Scientist: The target is an archaeal UspA domain-containing protein: MIKKKISKILVPLDGSQNSIRGLEMAITLARNCNAIITGIYSINTPPHSEFRGVGSVRESFNKQVKEFMEESKTLAAKNGIMFKEKITNGEIGYNR

The starting antibody Fv, numbered sequentially along each chain, is: VH: EVQLVESGGGLVKPGGSLKLSCAASGFTISSYSMSWVRQTPEKRLEWVATIKILVGKTYYPDSVKGRFTISRDNAKNSLYLQMSSLRSEDTAMYYCARITPLGVLQYYIDYWGQGTSVTVSS VL: EIVLTQSPALMAASPGEKVTITCSVSLSDSGLEMFWYQQKSETSPKPWIYGTSNLVSGVPVRFSGSGSGTSYSLTISSMEAEDAATYYCQQSLGNPLTFGGGTKLEIK

Modelled complex:
Amino acid sequence: MIKKKISKILVPLDGSQNSIRGLEMAITLARNCNAIITGIYSINTPPHSEFRGVGSVRESFNKQVKEFMEESKTLAAKNGIMFKEKITNGEIGYNR
Amino acid sequence: EVQLVESGGGLVKPGGSLKLSCAASGFTISSYSMSWVRQTPEKRLEWVATIKILVGKTYYPDSVKGRFTISRDNAKNSLYLQMSSLRSEDTAMYYCARITPLGVLQYYIDYWGQGTSVTVSS
Amino acid sequence: EIVLTQSPALMAASPGEKVTITCSVSLSDSGLEMFWYQQKSETSPKPWIYGTSNLVSGVPVRFSGSGSGTSYSLTISSMEAEDAATYYCQQSLGNPLTFGGGTKLEIK
């Protein structure tokens, strides 16, 4: 019987303390399995009729998301783990 | 029980230097973003410095950038603020603050220390 | 630079009175959340409300938080003597921590 080796770990990230803990756990697992990590950040997009956001606040948010994903990649690399980032727009309609 | 205990405050002349310490207990300091926040004699709260959890990037407002340095020592479970070129407007109570990020732009202070007083006066 | 403006700076309320403290943001987005801290004389601030409307554990249910866009508020449905304190709002757009100027609330 051939066992499937874990080669890819998906990590949902939102910049919260819990998602950071999840990333650290995923890095530990990836080291043990020689796996790669795909970090997925889903940007919560408001309903279409409400989306009028422009200016420095949106730019600052996008910059901070990119910075967080680059920091996550750096942390993984320090542990010898390949990290692929994926930043997606979330579904229309949301609840906090 | 989470505790943050600041020390190293005191009276210092303008242009002088001071190093503040914050001893953390009840949690591992490397697992949280940490900040220094000061309260002026006028009771305004002012952000002074942040060190973020992942790779330890540091952030400062323009008013202290180049003069203040936040750092941590994970082995001692301690946070530091090195202050130099001190001015009278740096007179304040300095608080150590633990940050719980709820998202990339949602920083919430869940614990404050008791503060250490810094007075910059001739 | 994003500025938080609290009003009023100083107020007094009698026991049982409804209290509303406001915090205005100079620039906002749909993702902005407001955080509130209570500080009593000669003590450090305490976390009070997080994520605009969530009470920190141990905060009396007479407190509530609300708001969106450029206007946020902390409300006390019925003032009690122990609620006399200074309240600060805080947000994290731009800088990691931006504070309002505070509202000192006194008991009458």
């Amino acid at each position: 019987m051939i066992k499937k080796k874990i080669s890819k770990i998906l990590v949902p990230l939102d910049g919260s303390q819990n998602s950071i803990r999840g990333l650290e756990m995923a890095i530990t697992l990836a080291r043990n399995c020689n796996a790669i990590i795909t970090g997925i950040y889903s940007i919560n997009t408001p309903p279409h009729s409400e989306f009028r956001g422009v200016g420095s606040v949106r730019e600052s948010f996008n910059k901070q998301v990119k910075e967080f994903m680059e920091e996550s990649k750096t942390l993984a690399a320090k542990n010898g783990i390949m990290f692929k980032e994926k930043i997606t727009n979330g579904e229309i309609g949301y609840n906090r | 029980e989470v505790q943050l205990v600041e020390s190293g405050g005191g009276l210092v002349k303008p242009g002088g230097s001071l190093k503040l310490s914050c001893a953390a207990s009840g949690f591992t300091i490397s697992s949280y973003s940490m900040s220094w926040v000061r309260q002026t004699p006028e009771k305004r709260l002012e952000w002074v410095a942040t060190i973020k959890i992942l790779v330890g990037k540091t952030y400062y407002p323009d008013s202290v950038k180049g003069r203040f340095t936040i750092s941590r020592d994970n082995a001692k479970n301690s946070l530091y603020l090195q202050m130099s070129s001190l001015r009278s407007e740096d007179t304040a109570m300095y608080y150590c603050a633990r940050i719980t990020p709820l998202g990339v732009l949602q920083y919430y202070i869940d614990y404050w220390g008791q503060g250490t007083s810094v007075t910059v006066s001739s | 630079e994003i500025v938080l403006t609290q009003s009023p700076a100083l107020m007094a309320a009698s026991p049982g009175e409804k209290v509303t403290i406001t915090c205005s943001v100079s620039l906002s987005d749909s993702g902005l959340e407001m955080f509130w801290y209570q500080q009593k004389s000669e003590t450090s601030p305490k976390p009070w409300i997080y994520g605009t409307s969530n009470l920190v554990s141990g905060v009396p249910v007479r407190f509530s938080g609300s708001g969106s866009g450029t206007s946020y508020s902390l409300t006390i449905s019925s003032m009690e003597a122990e609620d006399a304190a200074t309240y600060y709002c805080q947000q994290s757009l731009g800088n990691p921590l931006t504070f309002g100027g505070g509202t000192k609330l006194e008991i009458k």

Colleague: All structures, and all verdicts on whether binding improves, weakens or holds, are computed rather than measured.

Scientist: What does VH Tyr32→Thr/VL Asp29→Gln do?

Colleague: The tyrosine rests against target Gln17, the aspartate against target Val57. The mutant ranks about level, so the starting design remains the parent. Glutamine still meets Val57, while threonine has no lasting contact. VL Ser30 gains target Phe51 and VL Leu93 loses Val57, so the changes may cancel.

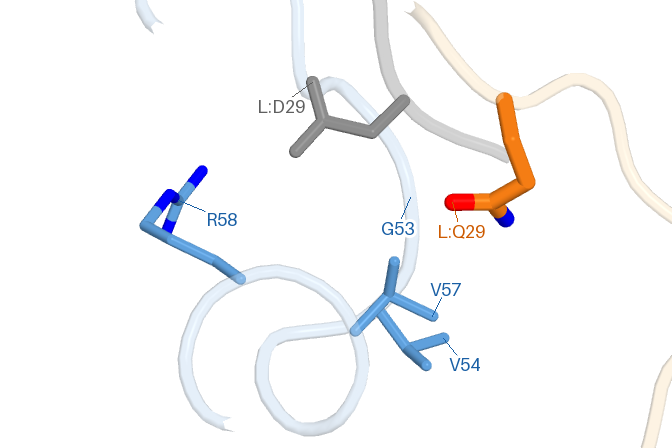
VL Asp29→Gln near target Val57 and Arg58, with the old side chain gray, the new orange and target residues blue. Only one of the repeated predictions is pictured each time, with dashes for its possible hydrogen bonds; the text counts only contacts that most of the models share.

Scientist: And VH Lys57→Thr/VL Leu93→Lys?

Colleague: VH Lys57 forms a salt bridge with target Glu67, and VL Leu93 lies against target Val57. The pair is predicted to be harmful. Threonine hydrogen-bonds to target Glu71, and the new lysine only grazes target Ser60. Losing either the charge pairing or the hydrophobic contact could be responsible.

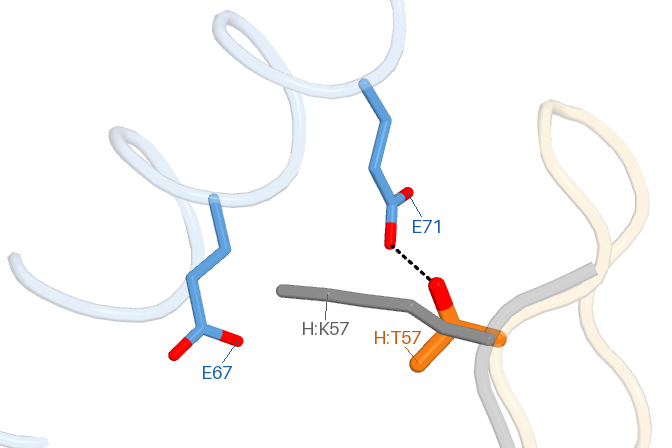
VH Lys57→Thr with target Glu67 and Glu71.

Scientist: What about VH Pro101→Gln/Leu102→Phe?

Colleague: The proline sits against target Gln17, their backbones hydrogen-bonded, and the leucine brushes target Ser16. This mutant ranks far lower. The model cannot place it reliably, so there are no new contacts to interpret.

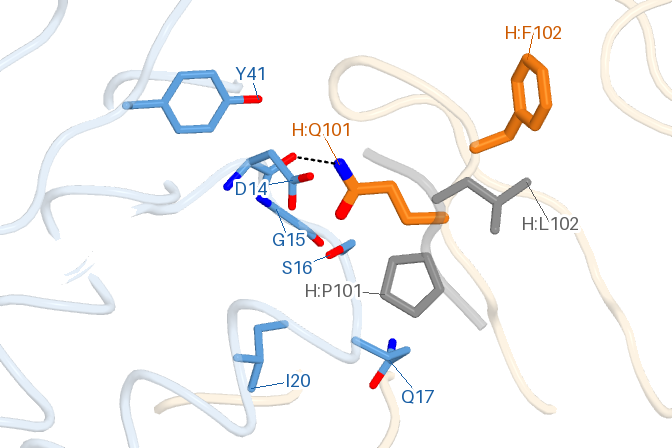
VH Pro101→Gln/Leu102→Phe with target Gly15, Ser16 and Gln17.

Scientist: And VH Leu102→Phe alone?

Colleague: Only the leucine beside target Ser16 changes, and the mutant is far less likely to bind, by the model. Again no reliable arrangement emerges. This parent's loop may be unable to accommodate the ring.

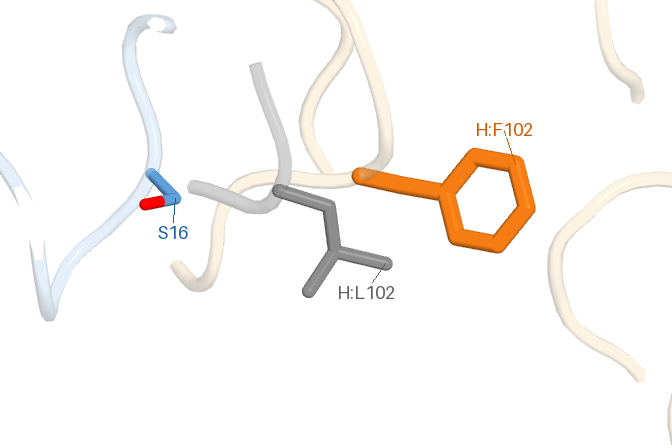
VH Leu102→Phe beside target Ser16.

Scientist: How does VH Gly103→Ile/VL Ser28→Thr fare?

Colleague: The glycine skims target Asp14, Gly15 and Ser16, and the serine skims target Val57. The mutant ranks lower, and its placement is uncertain. A branched side chain replacing glycine could crowd that target loop, though neither replacement is tested alone.

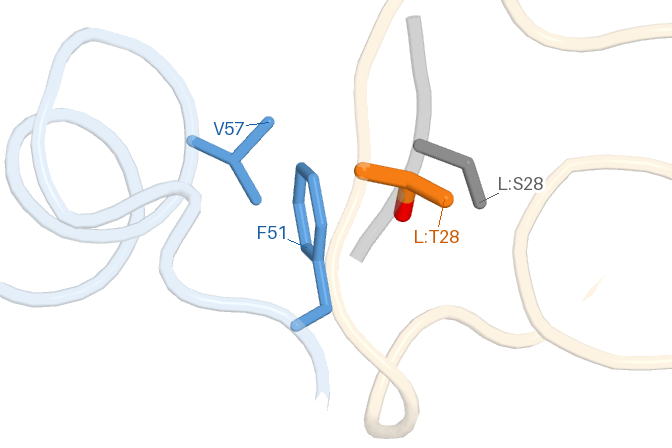
VL Ser28→Thr with target Phe51 and Val57.

Scientist: What happens with VH Ile53→Tyr/VL Gly31→Leu?

Colleague: The isoleucine contacts target Ile20, while the glycine has no regular partner. This mutant ranks higher and becomes the parent. Tyrosine keeps Ile20 and hydrogen-bonds to target Glu24, and leucine reaches target Arg58 and Phe61. Nearby, VH Leu54 trades target Phe68 for Leu75. The hydrogen bond or the newly covered nonpolar surface could each contribute.

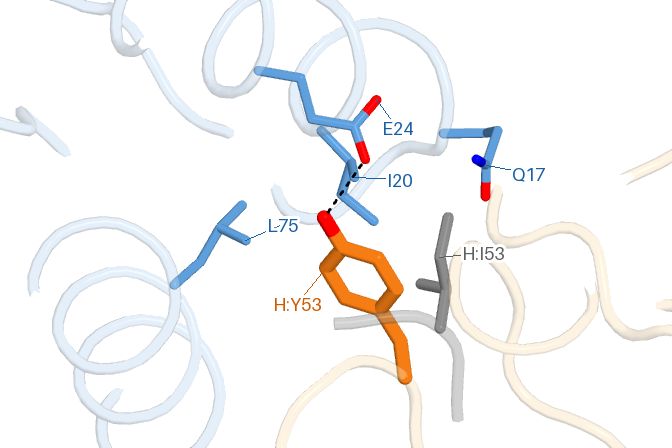
VH Ile53→Tyr with target Ile20 and Glu24.

Scientist: And VH Thr100→Asn/Pro101→Ser?

Colleague: The threonine grazes target Gln17; the proline lies against target Ser16 and Gln17, bonding to the latter's backbone. The pair is predicted to be helpful and is carried forward. Asparagine remains peripheral. Serine preserves proline's contacts and adds a hydrogen bond to target Gly15's backbone, which may favor a small hydroxyl here. However, VL Asp29 also gains target Pro47 and His48, so the credit is uncertain.

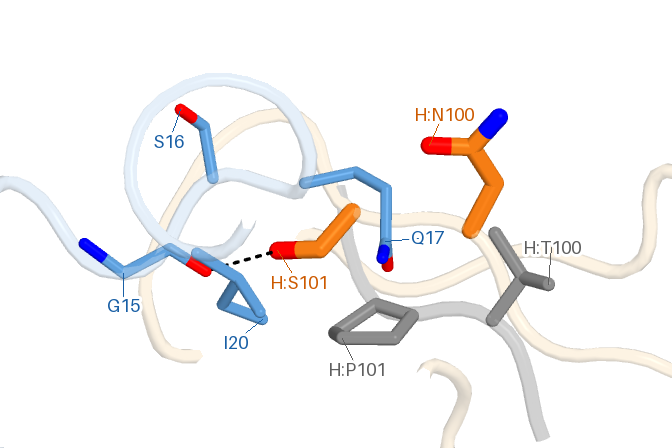
VH Thr100→Asn/Pro101→Ser with target Gly15, Ser16 and Gln17.

Scientist: What of VH Ser101→Phe/VL Leu27→Ile?

Colleague: That serine engages target Gly15 through Gln17, and the leucine lightly touches target Phe51 and Val57. By the model, this mutant is less likely to bind. Isoleucine meets target Val54, and VH Lys52 gains a salt bridge to target Glu71. Phenylalanine keeps Ser16 and Gln17 but has no hydroxyl for Gly15, a plausible cost.

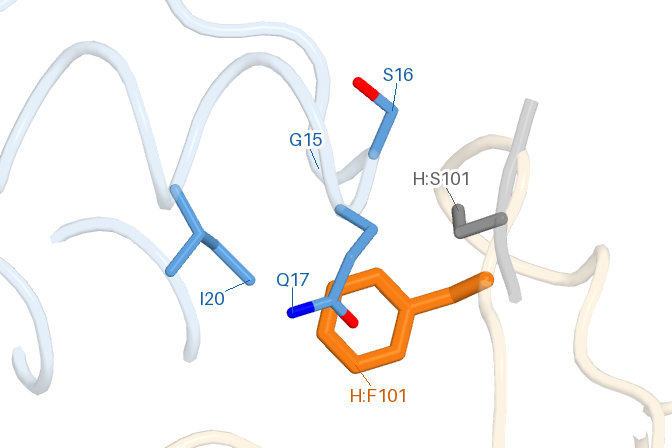
VH Ser101→Phe with target Gly15, Ser16 and Gln17.

Scientist: And VH Leu54→Glu/Gly103→Ile?

Colleague: The leucine rests on target Glu71 and Leu75, and the glycine skims target Asp14 through Ser16. The mutant ranks much lower, with no trustworthy placement. Glutamate might repel Glu71, and isoleucine might again crowd the loop.

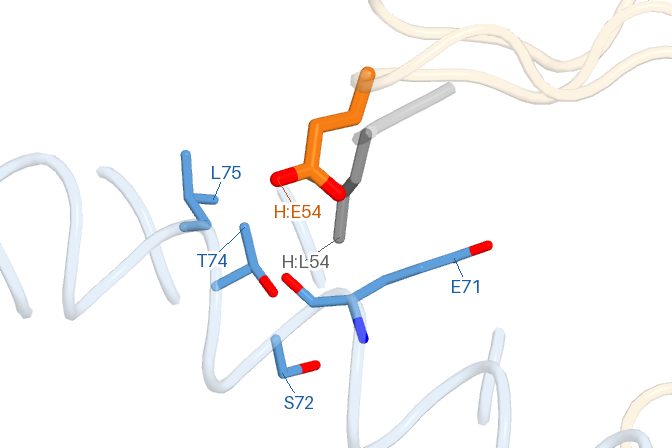
VH Leu54→Glu with target Glu71 and Leu75.

Scientist: What does VH Tyr107→Met/VL Pro96→Ala do?

Colleague: The tyrosine hydrogen-bonds to target Gln64; the proline makes no persistent contact. The model finds this mutant more likely to bind, making it the parent. Neither new residue steadily touches the target, so the benefit may be indirect. The VH Val104 backbone now bonds to Gln64, VL Leu27 settles against target Val57, and VL Asp29 against target Arg58, although some other contacts lapse.

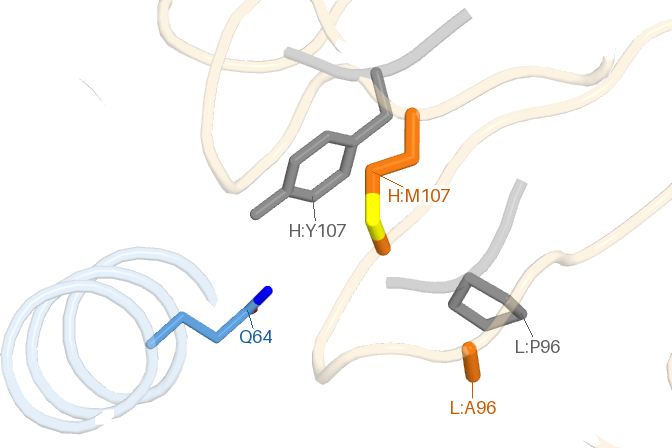
VH Tyr107→Met/VL Pro96→Ala with target Gln64.

Scientist: How about VH Asn100→Asp/VL Asp29→Thr?

Colleague: The asparagine brushes target Gln17, while VL Asp29 touches target Val57 and forms a salt bridge with target Arg58. These replacements are predicted to be harmful. The new aspartate still brushes Gln17, but threonine keeps only Val57. VL Ser30 and Leu31 also lose Arg58, suggesting that the negative charge at VL 29 holds this loop against the arginine.

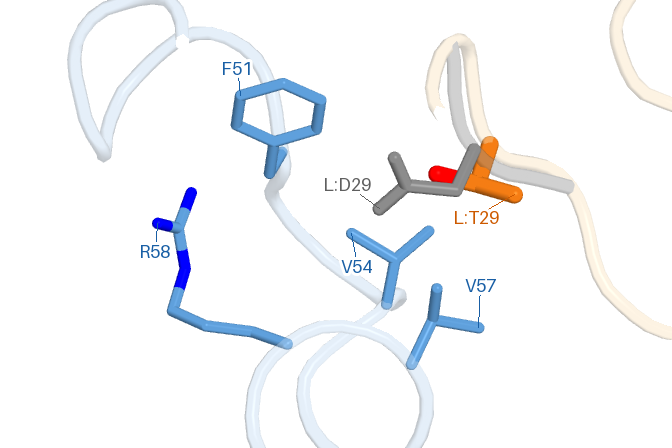
VL Asp29→Thr with target Val57 and Arg58.

Scientist: And VH Tyr53→Ala?

Colleague: In this parent the tyrosine lies against target Ile20 and Phe68. The mutant ranks higher and is kept. Alanine scarcely reaches Ile20, but neighboring VH Leu54 now contacts it. Removing the ring probably lets that leucine fit against the helix.

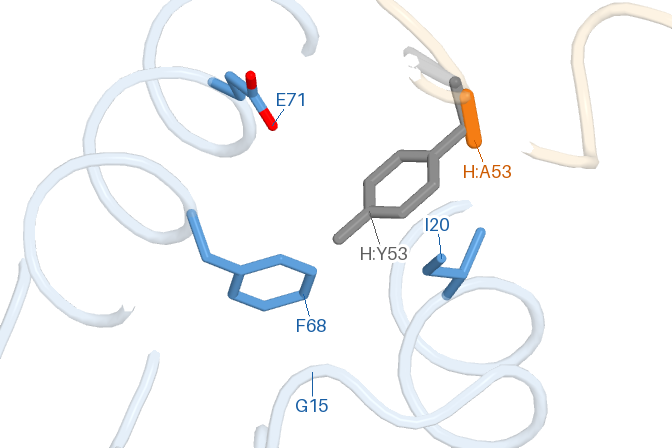
VH Tyr53→Ala with target Ile20 and Phe68.

Scientist: What does VH Leu102→Phe do in this parent?

Colleague: The leucine still grazes target Ser16. Here the replacement is predicted to be harmless, though the parent stays. Phenylalanine grazes Ser16 too. The intervening replacements may have made the loop more tolerant, but the contacts do not show how.

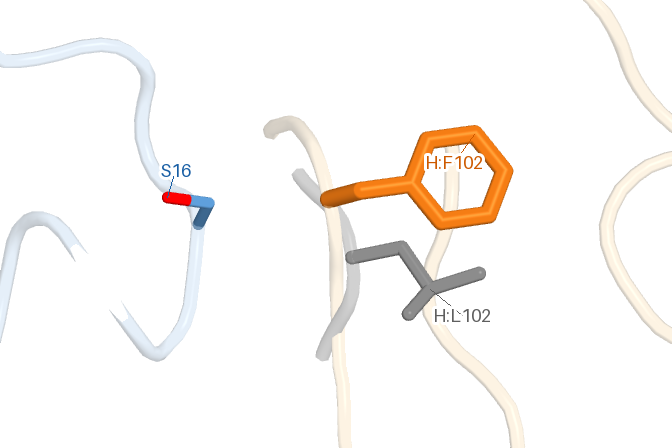
VH Leu102→Phe beside target Ser16.

Scientist: And VH Ile99→Val/Leu102→Ser?

Colleague: The old residues lightly touch target Gln17 and Ser16, respectively. The ranking hardly moves, so neither replacement is kept. Those faint contacts persist, with serine also brushing target Asp14, suggesting that neither side chain contributes much here.

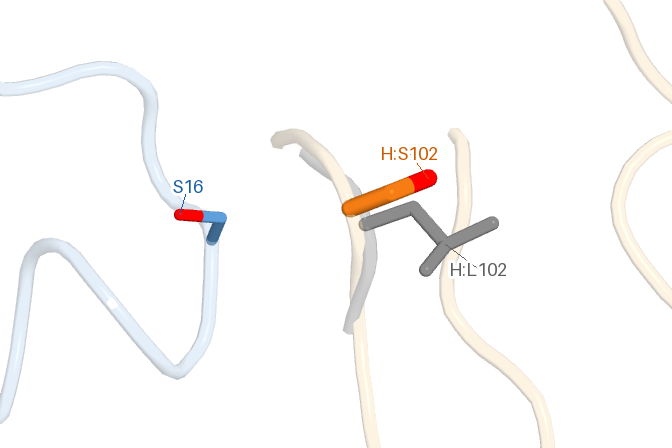
VH Leu102→Ser beside target Ser16.

Scientist: What about VL Asn95→His?

Colleague: The asparagine hydrogen-bonds to target Glu67. By the model, the mutant is about as likely to bind, and the parent stands. Histidine keeps that bond and touches target Gln64, perhaps offsetting the loss of VH Tyr59's bond to Glu67.

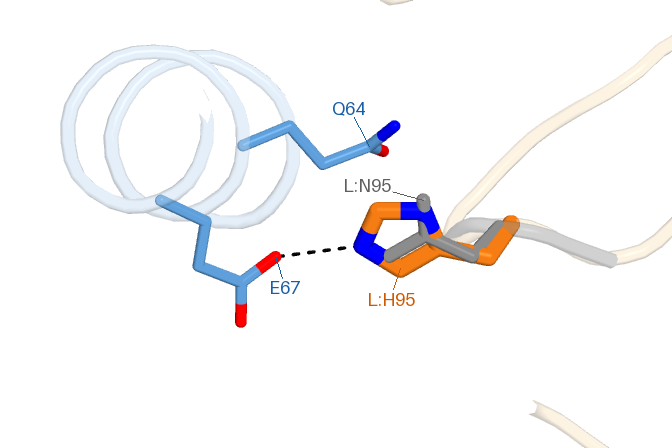
VL Asn95→His with target Gln64 and Glu67.

Scientist: And VL Leu32→Asn?

Colleague: The leucine sits against target Val57. This mutant ranks lower. Asparagine loses that contact, probably because a polar amide suits valine poorly. Hydrogen bonds from VH Ser101's side chain to target Gln17 and from VH Val104's backbone to target Gln64 also disappear.

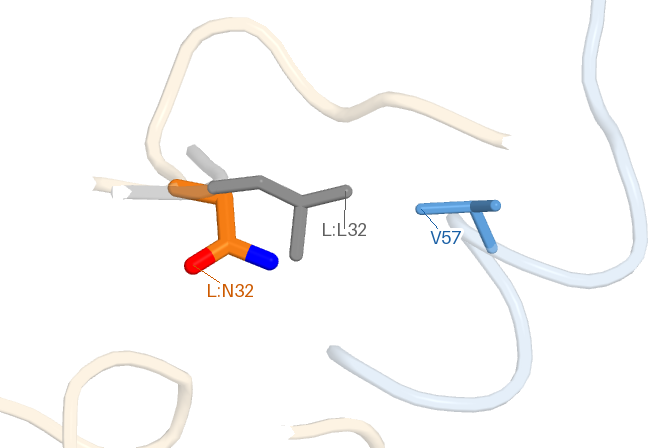
VL Leu32→Asn beside target Val57.

Scientist: How does VL Asn95→Thr fare?

Colleague: Replacing the asparagine bonded to target Glu67 is again predicted to be harmless, without displacing the parent. Threonine only grazes target Gln64, which loses its bonds to the VH Val104 and VL Gly94 backbones. A new salt bridge between VH Lys52 and target Glu71 may compensate.

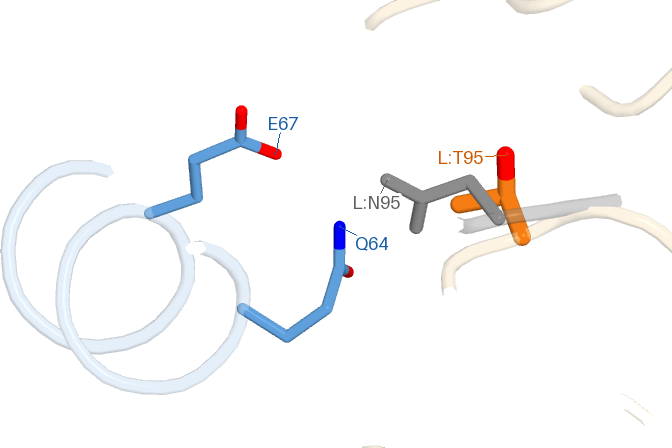
VL Asn95→Thr with target Gln64 and Glu67.

Scientist: Which design is best overall?

Colleague: It carries VH Ile53→Ala/Thr100→Asn/Pro101→Ser/Tyr107→Met and VL Gly31→Leu/Pro96→Ala, and ranks far higher than the start, with a confidently predicted interface: VH: EVQLVESGGGLVKPGGSLKLSCAASGFTISSYSMSWVRQTPEKRLEWVATIKALVGKTYYPDSVKGRFTISRDNAKNSLYLQMSSLRSEDTAMYYCARINSLGVLQMYIDYWGQGTSVTVSS VL: EIVLTQSPALMAASPGEKVTITCSVSLSDSLLEMFWYQQKSETSPKPWIYGTSNLVSGVPVRFSGSGSGTSYSLTISSMEAEDAATYYCQQSLGNALTFGGGTKLEIK

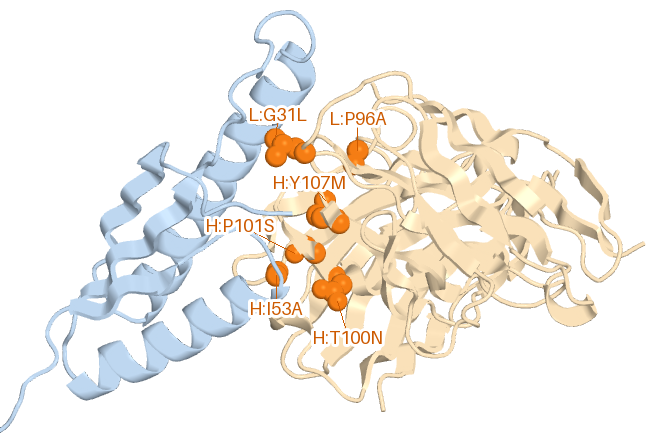
The final complex, with the target pale blue, the binder pale orange and side chains differing from the start as orange spheres.

Scientist: So what does this target want from a binder?

Colleague: The predictions favor hydrophobic side chains along its helices: VH Leu54 and Val55 around target Ile20 and Leu75, VH Val104, VH Leu105 and VL Leu31 on target Phe61, and VL Leu27, Leu32 and Leu93 on target Val57. They also favor complementary charges, with VH Lys57 facing target Glu67 and VL Asp29 facing target Arg58. A small hydrogen-bonding residue at VH 101 suits the target backbone at Gly15 and Gln17, and a small one at VH 53 appears to leave room for its neighbor.

They argue against a polar residue at VL 32 and, less surely because the replacements come in pairs, against removing those charges, adding bulk at VH 101 or 103, or putting an acid at VH 54. VL 95 accepts other polar residues, whereas tolerance for a ring at VH 102 depends on the surrounding sequence.